User: The target is a DUF1330 domain-containing protein from Pseudomonadota.

Target sequence: MKIVHALKLSIGAALLASGVAASAQASSYTPGTVWTFTYVQIEPGQFENYLDFLDKEYKKSSDFGIKEGYIVSYHVFSVNNARANEPDLILAVESKDYLSNAQQLAIQKKYEAFMATDAHKSTAESGERKVMRKFVGGMELQELKLK

Starting minibinder: SKVEEMLNELDELMEKYEKMSFEEYARRVIEAVKEKGGLSEEEVSKVRDKLEKIAEKIVLEGLSLEEIKHELKRLNSYIQFRYFPEYYFFIKYA

In silico complex, binder last:
């Protein structure tokens, strides 16, 4: 199975190399920044409690990320007409580019030092926040800037 | 832990891409997401589709090594965010 899939990719690449280089056209866009959207549903009665967390700890760590340069901007959106499986809040973070796992681990070390925490504590704290919210998905976007 | 190992392996494959063919790179990516990531055959098929699109782009646009590595970084981000968003830094600490 793996060998067959690798052969398909090799064959496809070889065919494309022989036929297409002569017809390339310029793109109608340039790549913009990359956005991470975290989709959150708020547990009954917990909206103000979760917003208090966002205003204190989430804001603190996000402002630090702006200062360190790994966050360009961040936003908290309230979803006006969420349906049953849709988020109540969307937490948006803008980055200059996609982040590799290595880049994310480096960022995590800075975050942990600044917030005086470690992976064990921060993971447990994220789990404890389930009394206020649950994750219902996420999205990674790259802005496309039309020419 | 297995997911973290997969994510590290995907980074390593990207960093040493110039030492292998795209075919060998793609085989190892598929193996990693199946063995360590536990992706279903349907999910693996979507990763394979992304790999095929990158192969096409390399040929059609004549990508430099740096441009290729950027596409591989984008693929790794797709895999992590689409299938393991809880491991992504900005989601993990929300």
């Amino acid at each position: 199975m793996k060998i067959v899939h690798a052969l398909k990719l090799s064959i496809g690449a070889a065919l494309l190399a022989s036929g297409v280089a002569a017809s390339a056209q310029a793109s109608s866009y340039t790549p913009g920044t990359v956005w991470t959207f975290t989709y959150v549903q708020i547990e009954p009665g917990q909206f103000e409690n979760y917003l208090d967390f966002l205003d204190k700890e989430y804001k603190k760590s996000s402002d630090f990320g702006i200062k360190e340069g790994y966050i360009v901007s961040y936003h908290v959106f309230s979803v006006n007409n969420a349906r049953a499986n849709e988020p109540d809040l969307i937490l948006a973070v803008e980055s200059k580019d996609y982040l590799s796992n290595a880049q994310q681990l480096a960022i995590q070390k800075k975050y942990e030092a600044f917030m005086a925490t470690d992976a064990h504590k921060s993971t447990a704290e994220s789990g404890e926040r389930k009394v206020m919210r649950k994750f219902v998905g996420g999205m990674e976007l790259q802005e496309l800037k039309l020419k | 832990s297995k997911v973290e190992e997969m994510l590290n392996e995907l980074d390593e494959l990207m960093e040493k891409y110039e030492k292998m063919s795209f075919e060998e790179y793609a085989r190892r990516v598929i193996e990693a997401v199946k063995e360590k990531g536990g992706l279903s055959e349907e999910e693996v098929s979507k990763v394979r589709d992304k790999l095929e699109k990158i192969a096409e782009k390399i040929v059609l646009e004549g990508l430099s090594l740096e441009e290729i590595k950027h596409e591989l970084k984008r693929l790794n981000s797709y895999i992590q965010f689409r299938y393991f968003p809880e491991y992504y830094f900005f989601i993990k600490y929300a």

All structures and outcomes here are computed predictions, not measurements.

The first mutant is E35A+F81Y+Y93F. Binder E35 has no stable target contact, F81 packs against target T36, G138, M139 and E140, and Y93 touches target Y111 and hydrogen-bonds to Q108 and S122. Is this mutant predicted to strengthen or weaken binding?

Model: Neither; predicted binding stays about the same, so the starting design remains the baseline. A35 makes no contact, Y81 trades target T36 and G138 for a hydrogen bond to the M139 backbone, and F93 keeps only target Y111. The individual effects cannot be separated.

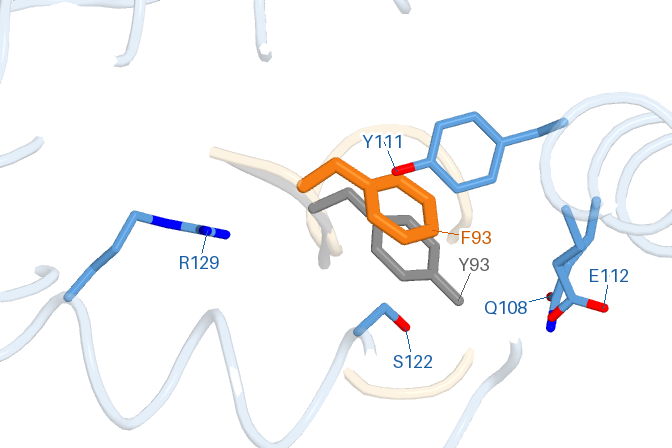
Y93F beside target Q108, Y111 and S122, with the old side chain gray, the new one orange and target residues blue. Here and below, any dashes link polar atoms that lie close in one sampled model; the text counts only contacts that most of the models share.

User: Binder S77, in helix 4, touches target Y98 and hydrogen-bonds to E140. If we make S77R, do we lose predicted affinity?

Model: Yes, predicted affinity falls sharply. Arginine forms a salt bridge with target E140 and bonds to the L99 backbone, but hydrogen bonds elsewhere to target D97, Q103 and Q104 disappear. Its bulk may disturb the surrounding fit, and S77 stays.

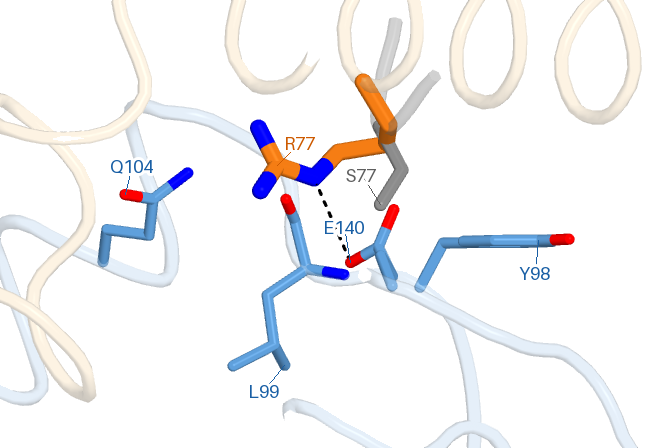
S77R with target Y98, L99, Q104 and E140.

User: Binder L60, in helix 3, has no lasting target contact. Might L60W be expected to bind more poorly?

Model: No; predicted binding is similar, and the baseline stands. Tryptophan only grazes target A21, probably too lightly to matter.

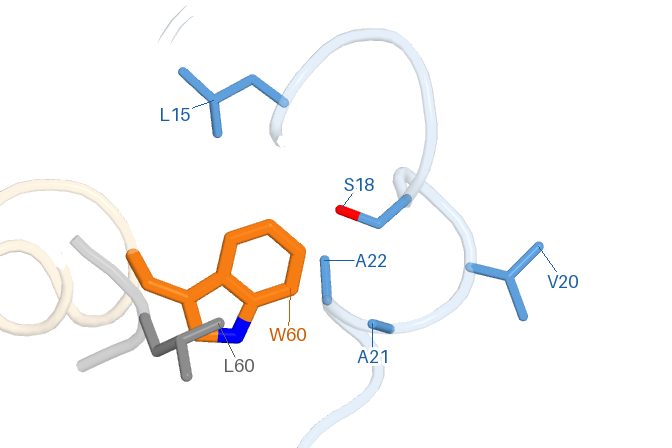
L60W near target V20, A21 and A22.

User: Binder E41, also in helix 3, has no regular partner on the target. Relative to the baseline, is E41A predicted to bind more tightly or more loosely?

Model: Neither; modelled affinity is about level with the baseline, which stays. Alanine makes no contact either.

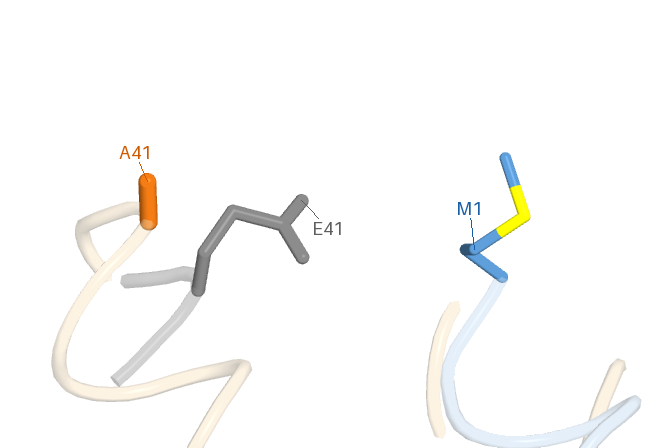
E41A with target M1.

User: Binder K73, in helix 4, lies against target Y98 and S100 and hydrogen-bonds to Q103 and the Y98 backbone. Good or bad for predicted binding: K73A?

Model: Neither good nor bad, so it is not adopted. Alanine only brushes target Y98, but binder H70 now packs against that ring, which may compensate.

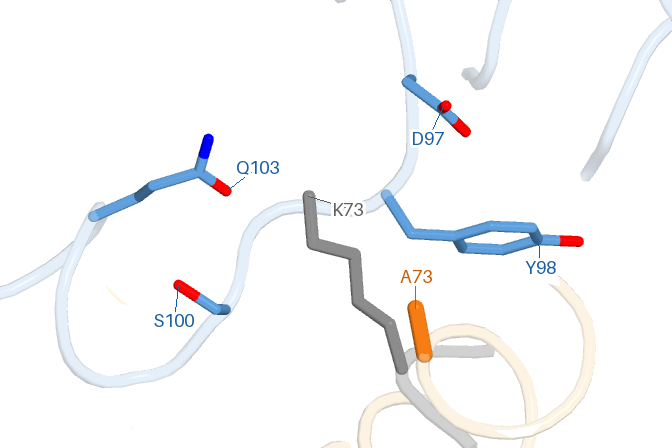
K73A with target D97, Y98, S100 and Q103.

User: Binder Y88, in the C-terminal loop, rests against target T36 and Q104. What is the predicted consequence of Y88H?

Model: Improvement. Y88H becomes the baseline. The smaller ring keeps target Q104 and loses T36, so the contacts do not explain the gain.

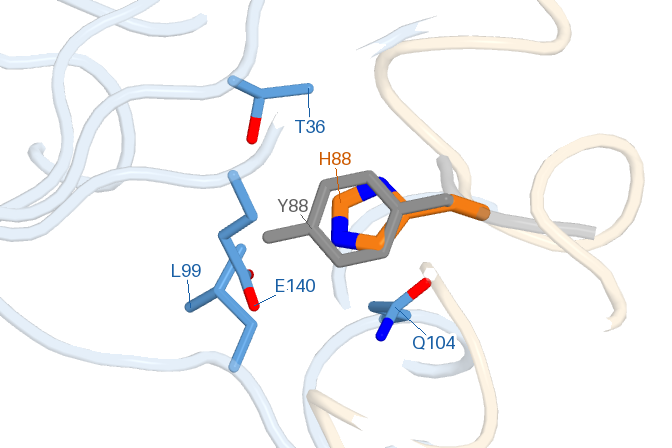
Y88H with target T36, Q104 and E140.

User: Binder R74, in helix 4, leans on target Y98. Is R74K predicted to strengthen or weaken binding?

Model: Neither; predicted binding hardly changes, and R74 stays. Lysine also meets target Y98, although binder S77 loses its contact there. Either long, positive side chain seems to suit the ring.

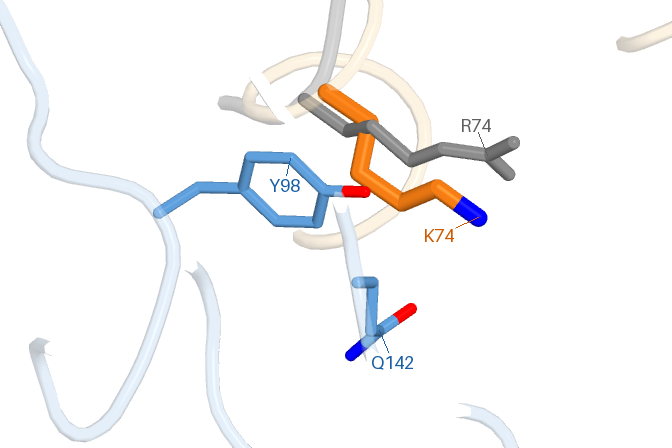
R74K with target Y98 and Q142.

User: Binder M6, in helix 1, has no stable contact, R74 touches target Y98, and Q80, in helix 4, hydrogen-bonds to target Q104. With M6A+R74K+Q80L, do we lose predicted affinity?

Model: Yes, the predicted loss is large, and the mutant is dropped. A6 makes no contact, K74 keeps target Y98, and L80 scarcely reaches target Q104. Hydrogen bonds to target D97 and Q103 also go. R74K alone is neutral, so M6A, Q80L or the combination may be responsible; in this setting, leucine gives up a hydrogen bond for little packing.

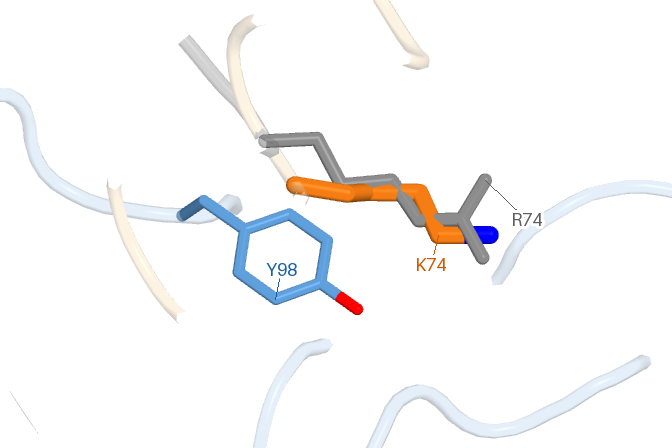
R74K, from the triple mutant, with target Y98.

User: Binder F90, in the terminal loop, sits among target T36, Y70, I71, V93 and L99. Might F90P be expected to bind more poorly?

Model: Yes, poorer binding is expected, so the baseline holds. Proline reaches only target T36 and V93. In this pose, new contacts elsewhere, such as binder F89 against target I71, apparently do not replace the large ring's hydrophobic packing.

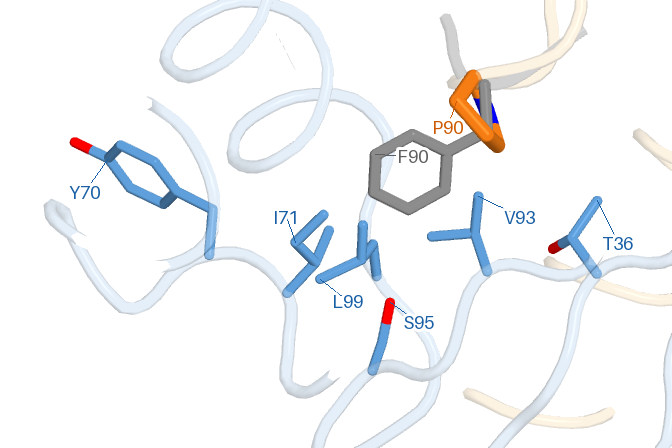
F90P with target T36, Y70, I71, V93 and L99.

User: Binder D11, in helix 1, hydrogen-bonds to the backbone of target N101 and A102. Is D11P modelled as tighter or looser than the baseline?

Model: Much looser in the prediction, so D11 stays. Proline still touches target N101 but makes neither bond. Aspartate suits the exposed backbone amides at the start of a target helix, and proline may also distort the binder's own helix.

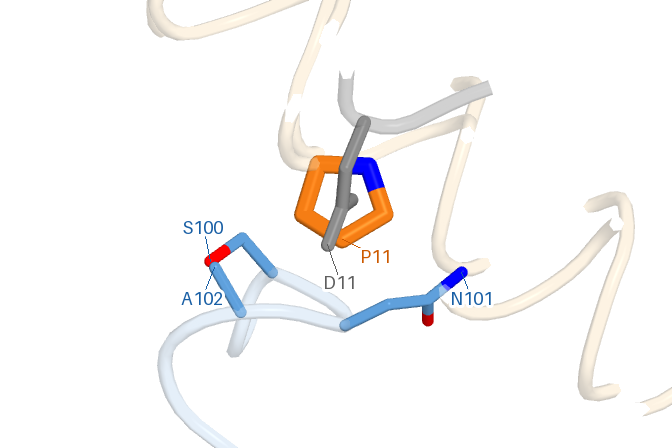
D11P with target S100, N101 and A102.

User: Binder L51, in helix 3, has no lasting contact, and R74 touches target Y98. Loop residue K92 hydrogen-bonds to target Q108 and, through its own backbone, S126. Good or bad for predicted binding: L51F+R74Y+K92R?

Model: Very bad, and none is kept. F51 makes no contact, while Y74 and R92 retain the old partners. Elsewhere, binder H70 and K73 lose contacts with target D97, Y98 and L99. That may contribute, but no single substitution can be blamed.

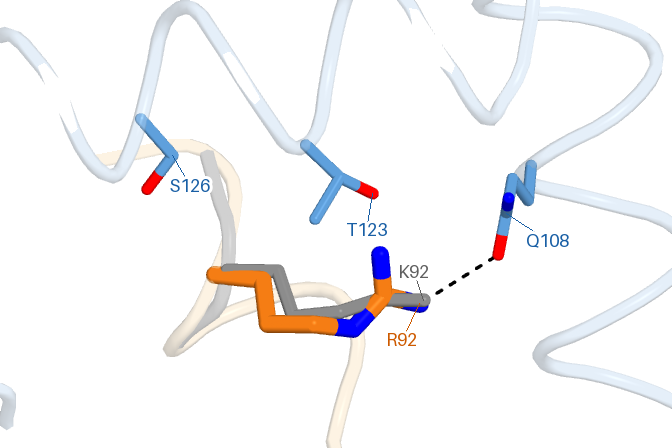
K92R with target Q108, T123 and S126.

User: Binder I30, in helix 2, does not consistently touch the target. What is the predicted effect of I30F?

Model: None. Phenylalanine does not engage the target either, and a few packing changes elsewhere have little net effect. The baseline is unchanged.

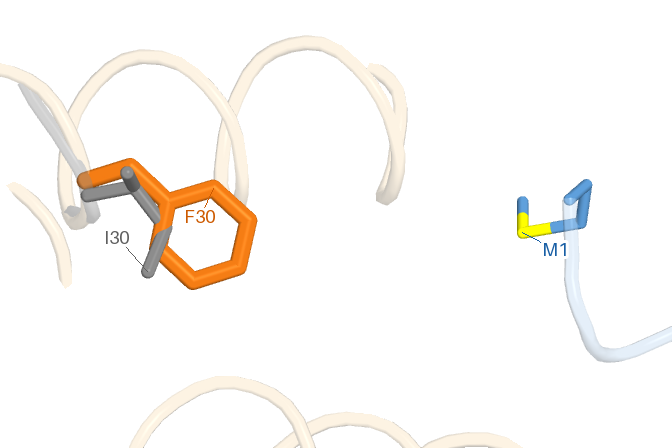
I30F with target M1.

User: Binder R48, in helix 3, also lacks a stable contact. Is R48A predicted to strengthen or weaken binding?

Model: Neither; predicted binding is about the same, so R48 remains. Alanine meets target I3 and binder V59 meets target A14, but these contacts appear to add little.

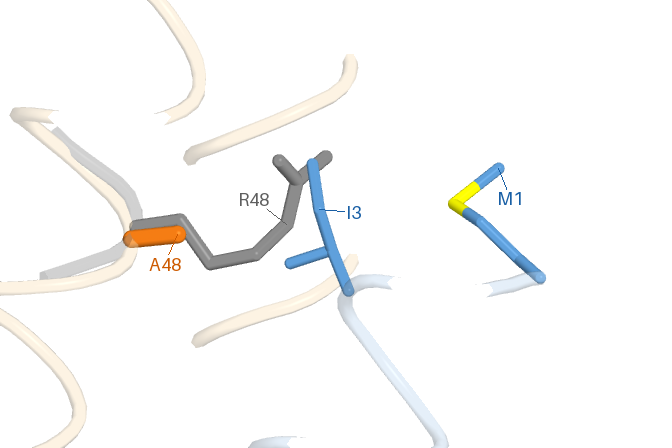
R48A with target M1 and I3.

User: Binder M6 has no regular target partner, Q80 hydrogen-bonds to target Q104, and F90 contacts target T36, Y70, I71, V93 and L99. If we make M6A+Q80L+F90P, do we lose predicted affinity?

Model: No, we gain predicted affinity, and all three join Y88H in the baseline. The binder shifts on the target. A6 still makes no contact, L80 packs against target Q104, and P90 sits against target Y58 and V93. Binder E4 reaches target L105 and binder R74 hydrogen-bonds to target Y98, while some earlier hydrogen bonds break.

F90P alone and M6A+Q80L with R74K both lower predicted binding, so the benefit seems to depend on the combination, perhaps because the new pose accommodates both leucine and proline.

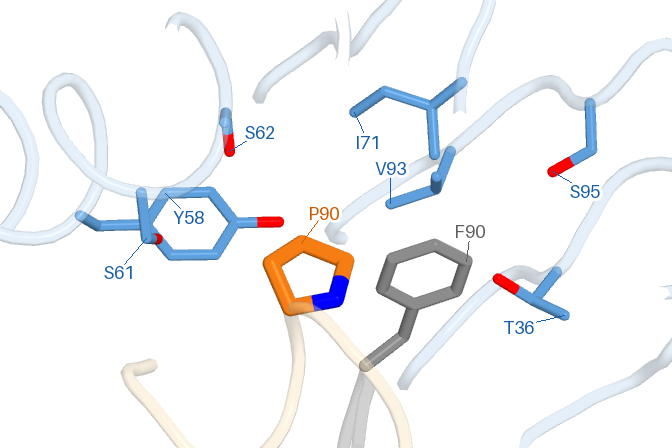
F90P, from the triple mutant, with target T36, Y58, I71 and V93.

User: Binder H88 now touches target T36. Might the reversal H88Y be expected to bind more poorly?

Model: No; it is expected to bind better, and it becomes the baseline. Tyrosine packs against target T36, Q104 and E140 and hydrogen-bonds to E140, while binder F89 and P90 gain target I71. The shifted pose probably lets its hydroxyl reach a carboxylate that it misses in the starting design.

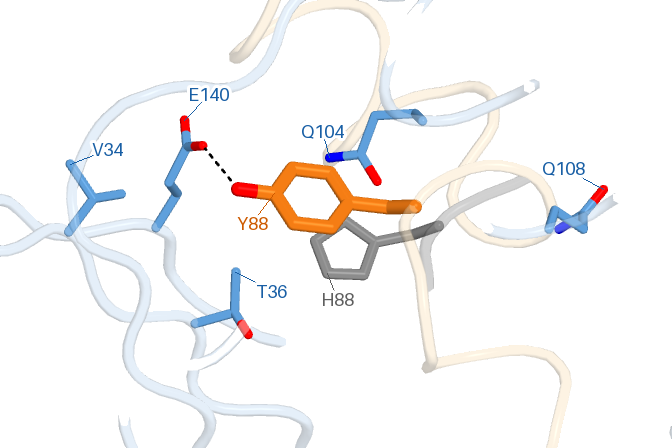
H88Y with target T36, Q104 and E140.

User: Binder E56, in helix 3, has no lasting contact. K73 now forms a salt bridge with target D97 and touches Y98, and binder Y88 has the contacts just described. Is E56R+K73R+Y88H predicted to be tighter or looser than the baseline?

Model: Far looser, by the prediction, so it is set aside. R56 makes no contact, R73 keeps the salt bridge but loses target Y98, and H88 retains only target T36. Undoing the favorable tyrosine probably contributes, though the other substitutions may add to the loss.

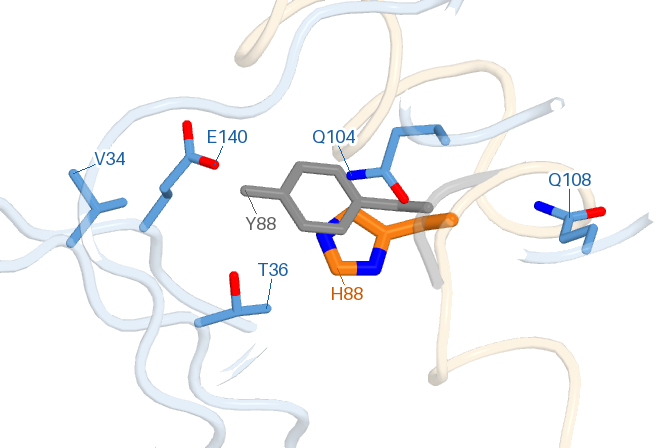
Y88H with target T36, Q104, Q108 and E140.

User: Binder F81, in helix 4, covers target T36, G138, M139 and E140. Good or bad for predicted binding: F81R?

Model: Bad by a wide margin, so F81 stays. Arginine bonds to the target M139 backbone but packs only against E140, and the binder moves. A flexible, charged chain is probably a poor replacement for a flat ring on this strand surface.

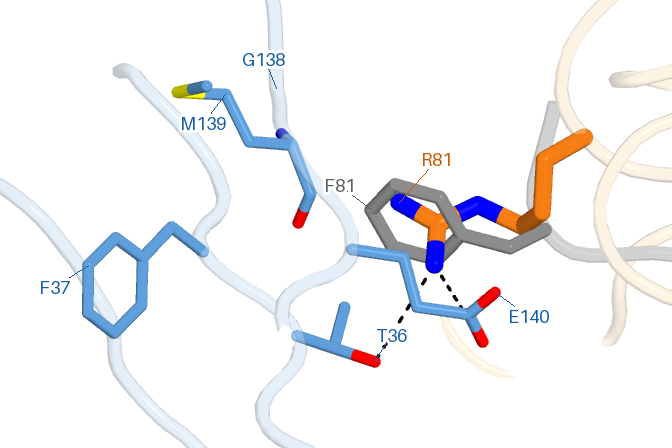
F81R with target T36, G138, M139 and E140.

User: Starting from those same F81 contacts, what is the predicted consequence of F81Y?

Model: Decline. Tyrosine touches target M139 and bonds to its backbone but loses T36, G138 and E140, so it is not kept. Satisfying the hydroxyl may pull the ring out of place. The neutral first mutant also contains F81Y, but with other substitutions and with the target E140 contact intact.

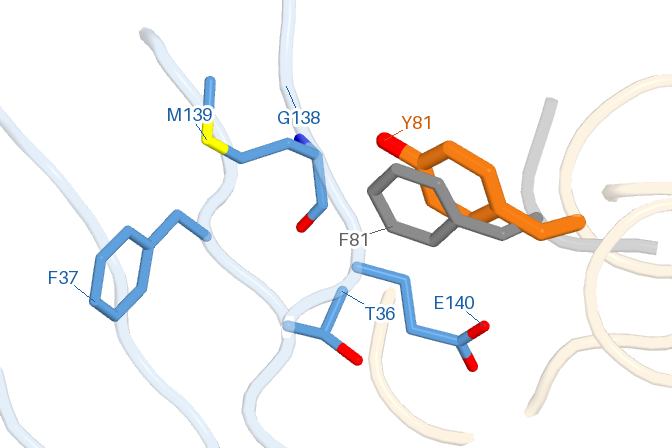
F81Y with target T36, G138, M139 and E140.

User: Which design is best overall, and what does this target want from a binder?

Model: The best is the starting design with M6A+Q80L+F90P, position 88 having returned to tyrosine. Its interface is confidently modelled, and it is predicted to bind far better than the start.

Final sequence: SKVEEALNELDELMEKYEKMSFEEYARRVIEAVKEKGGLSEEEVSKVRDKLEKIAEKIVLEGLSLEEIKHELKRLNSYILFRYFPEYYFPIKYA

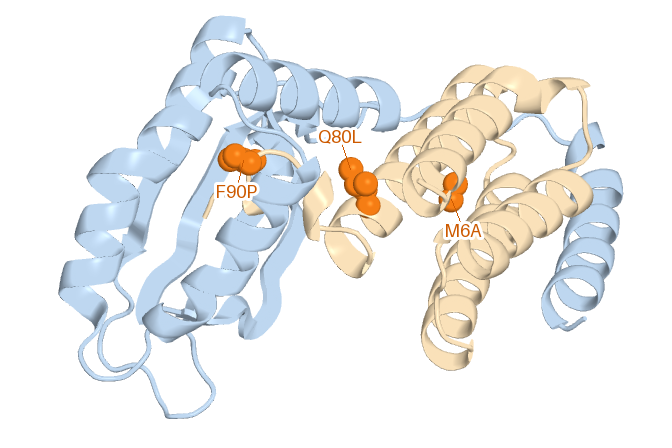
The final complex, with the target pale blue, the binder pale orange and side chains that differ from the start as orange spheres.

The predictions favor an interface carried by binder helix 1, helix 4 and the terminal loop. In the helices, they favor aspartate at 11 for the backbone of target N101 and A102, a small polar residue at 77 beside target E140, and phenylalanine at 81 across the target's strands. Long, positive side chains at 73 and 74 suit target D97 and Y98, although K73 is dispensable in the starting design.

Leucine at 80 and proline at 90 are favored as a set with alanine at 6, and in that pose tyrosine at 88 is preferred to histidine beside target E140. The rest of the loop supplies aromatic packing from F89 and Y93 against target Y111, a salt bridge from K92 to target E112, and backbone bonds from A94 to target R129 and R133, though no mutant isolates these.

The predictions argue against proline at 11, arginine at 77 or 81, and tyrosine at 81 in the final pose. Single substitutions at binder 30, 41, 48 and 60 make little difference. Around 80, 88 and 90, they favor judging side chains together, because the same substitution can help in one setting and hurt in another.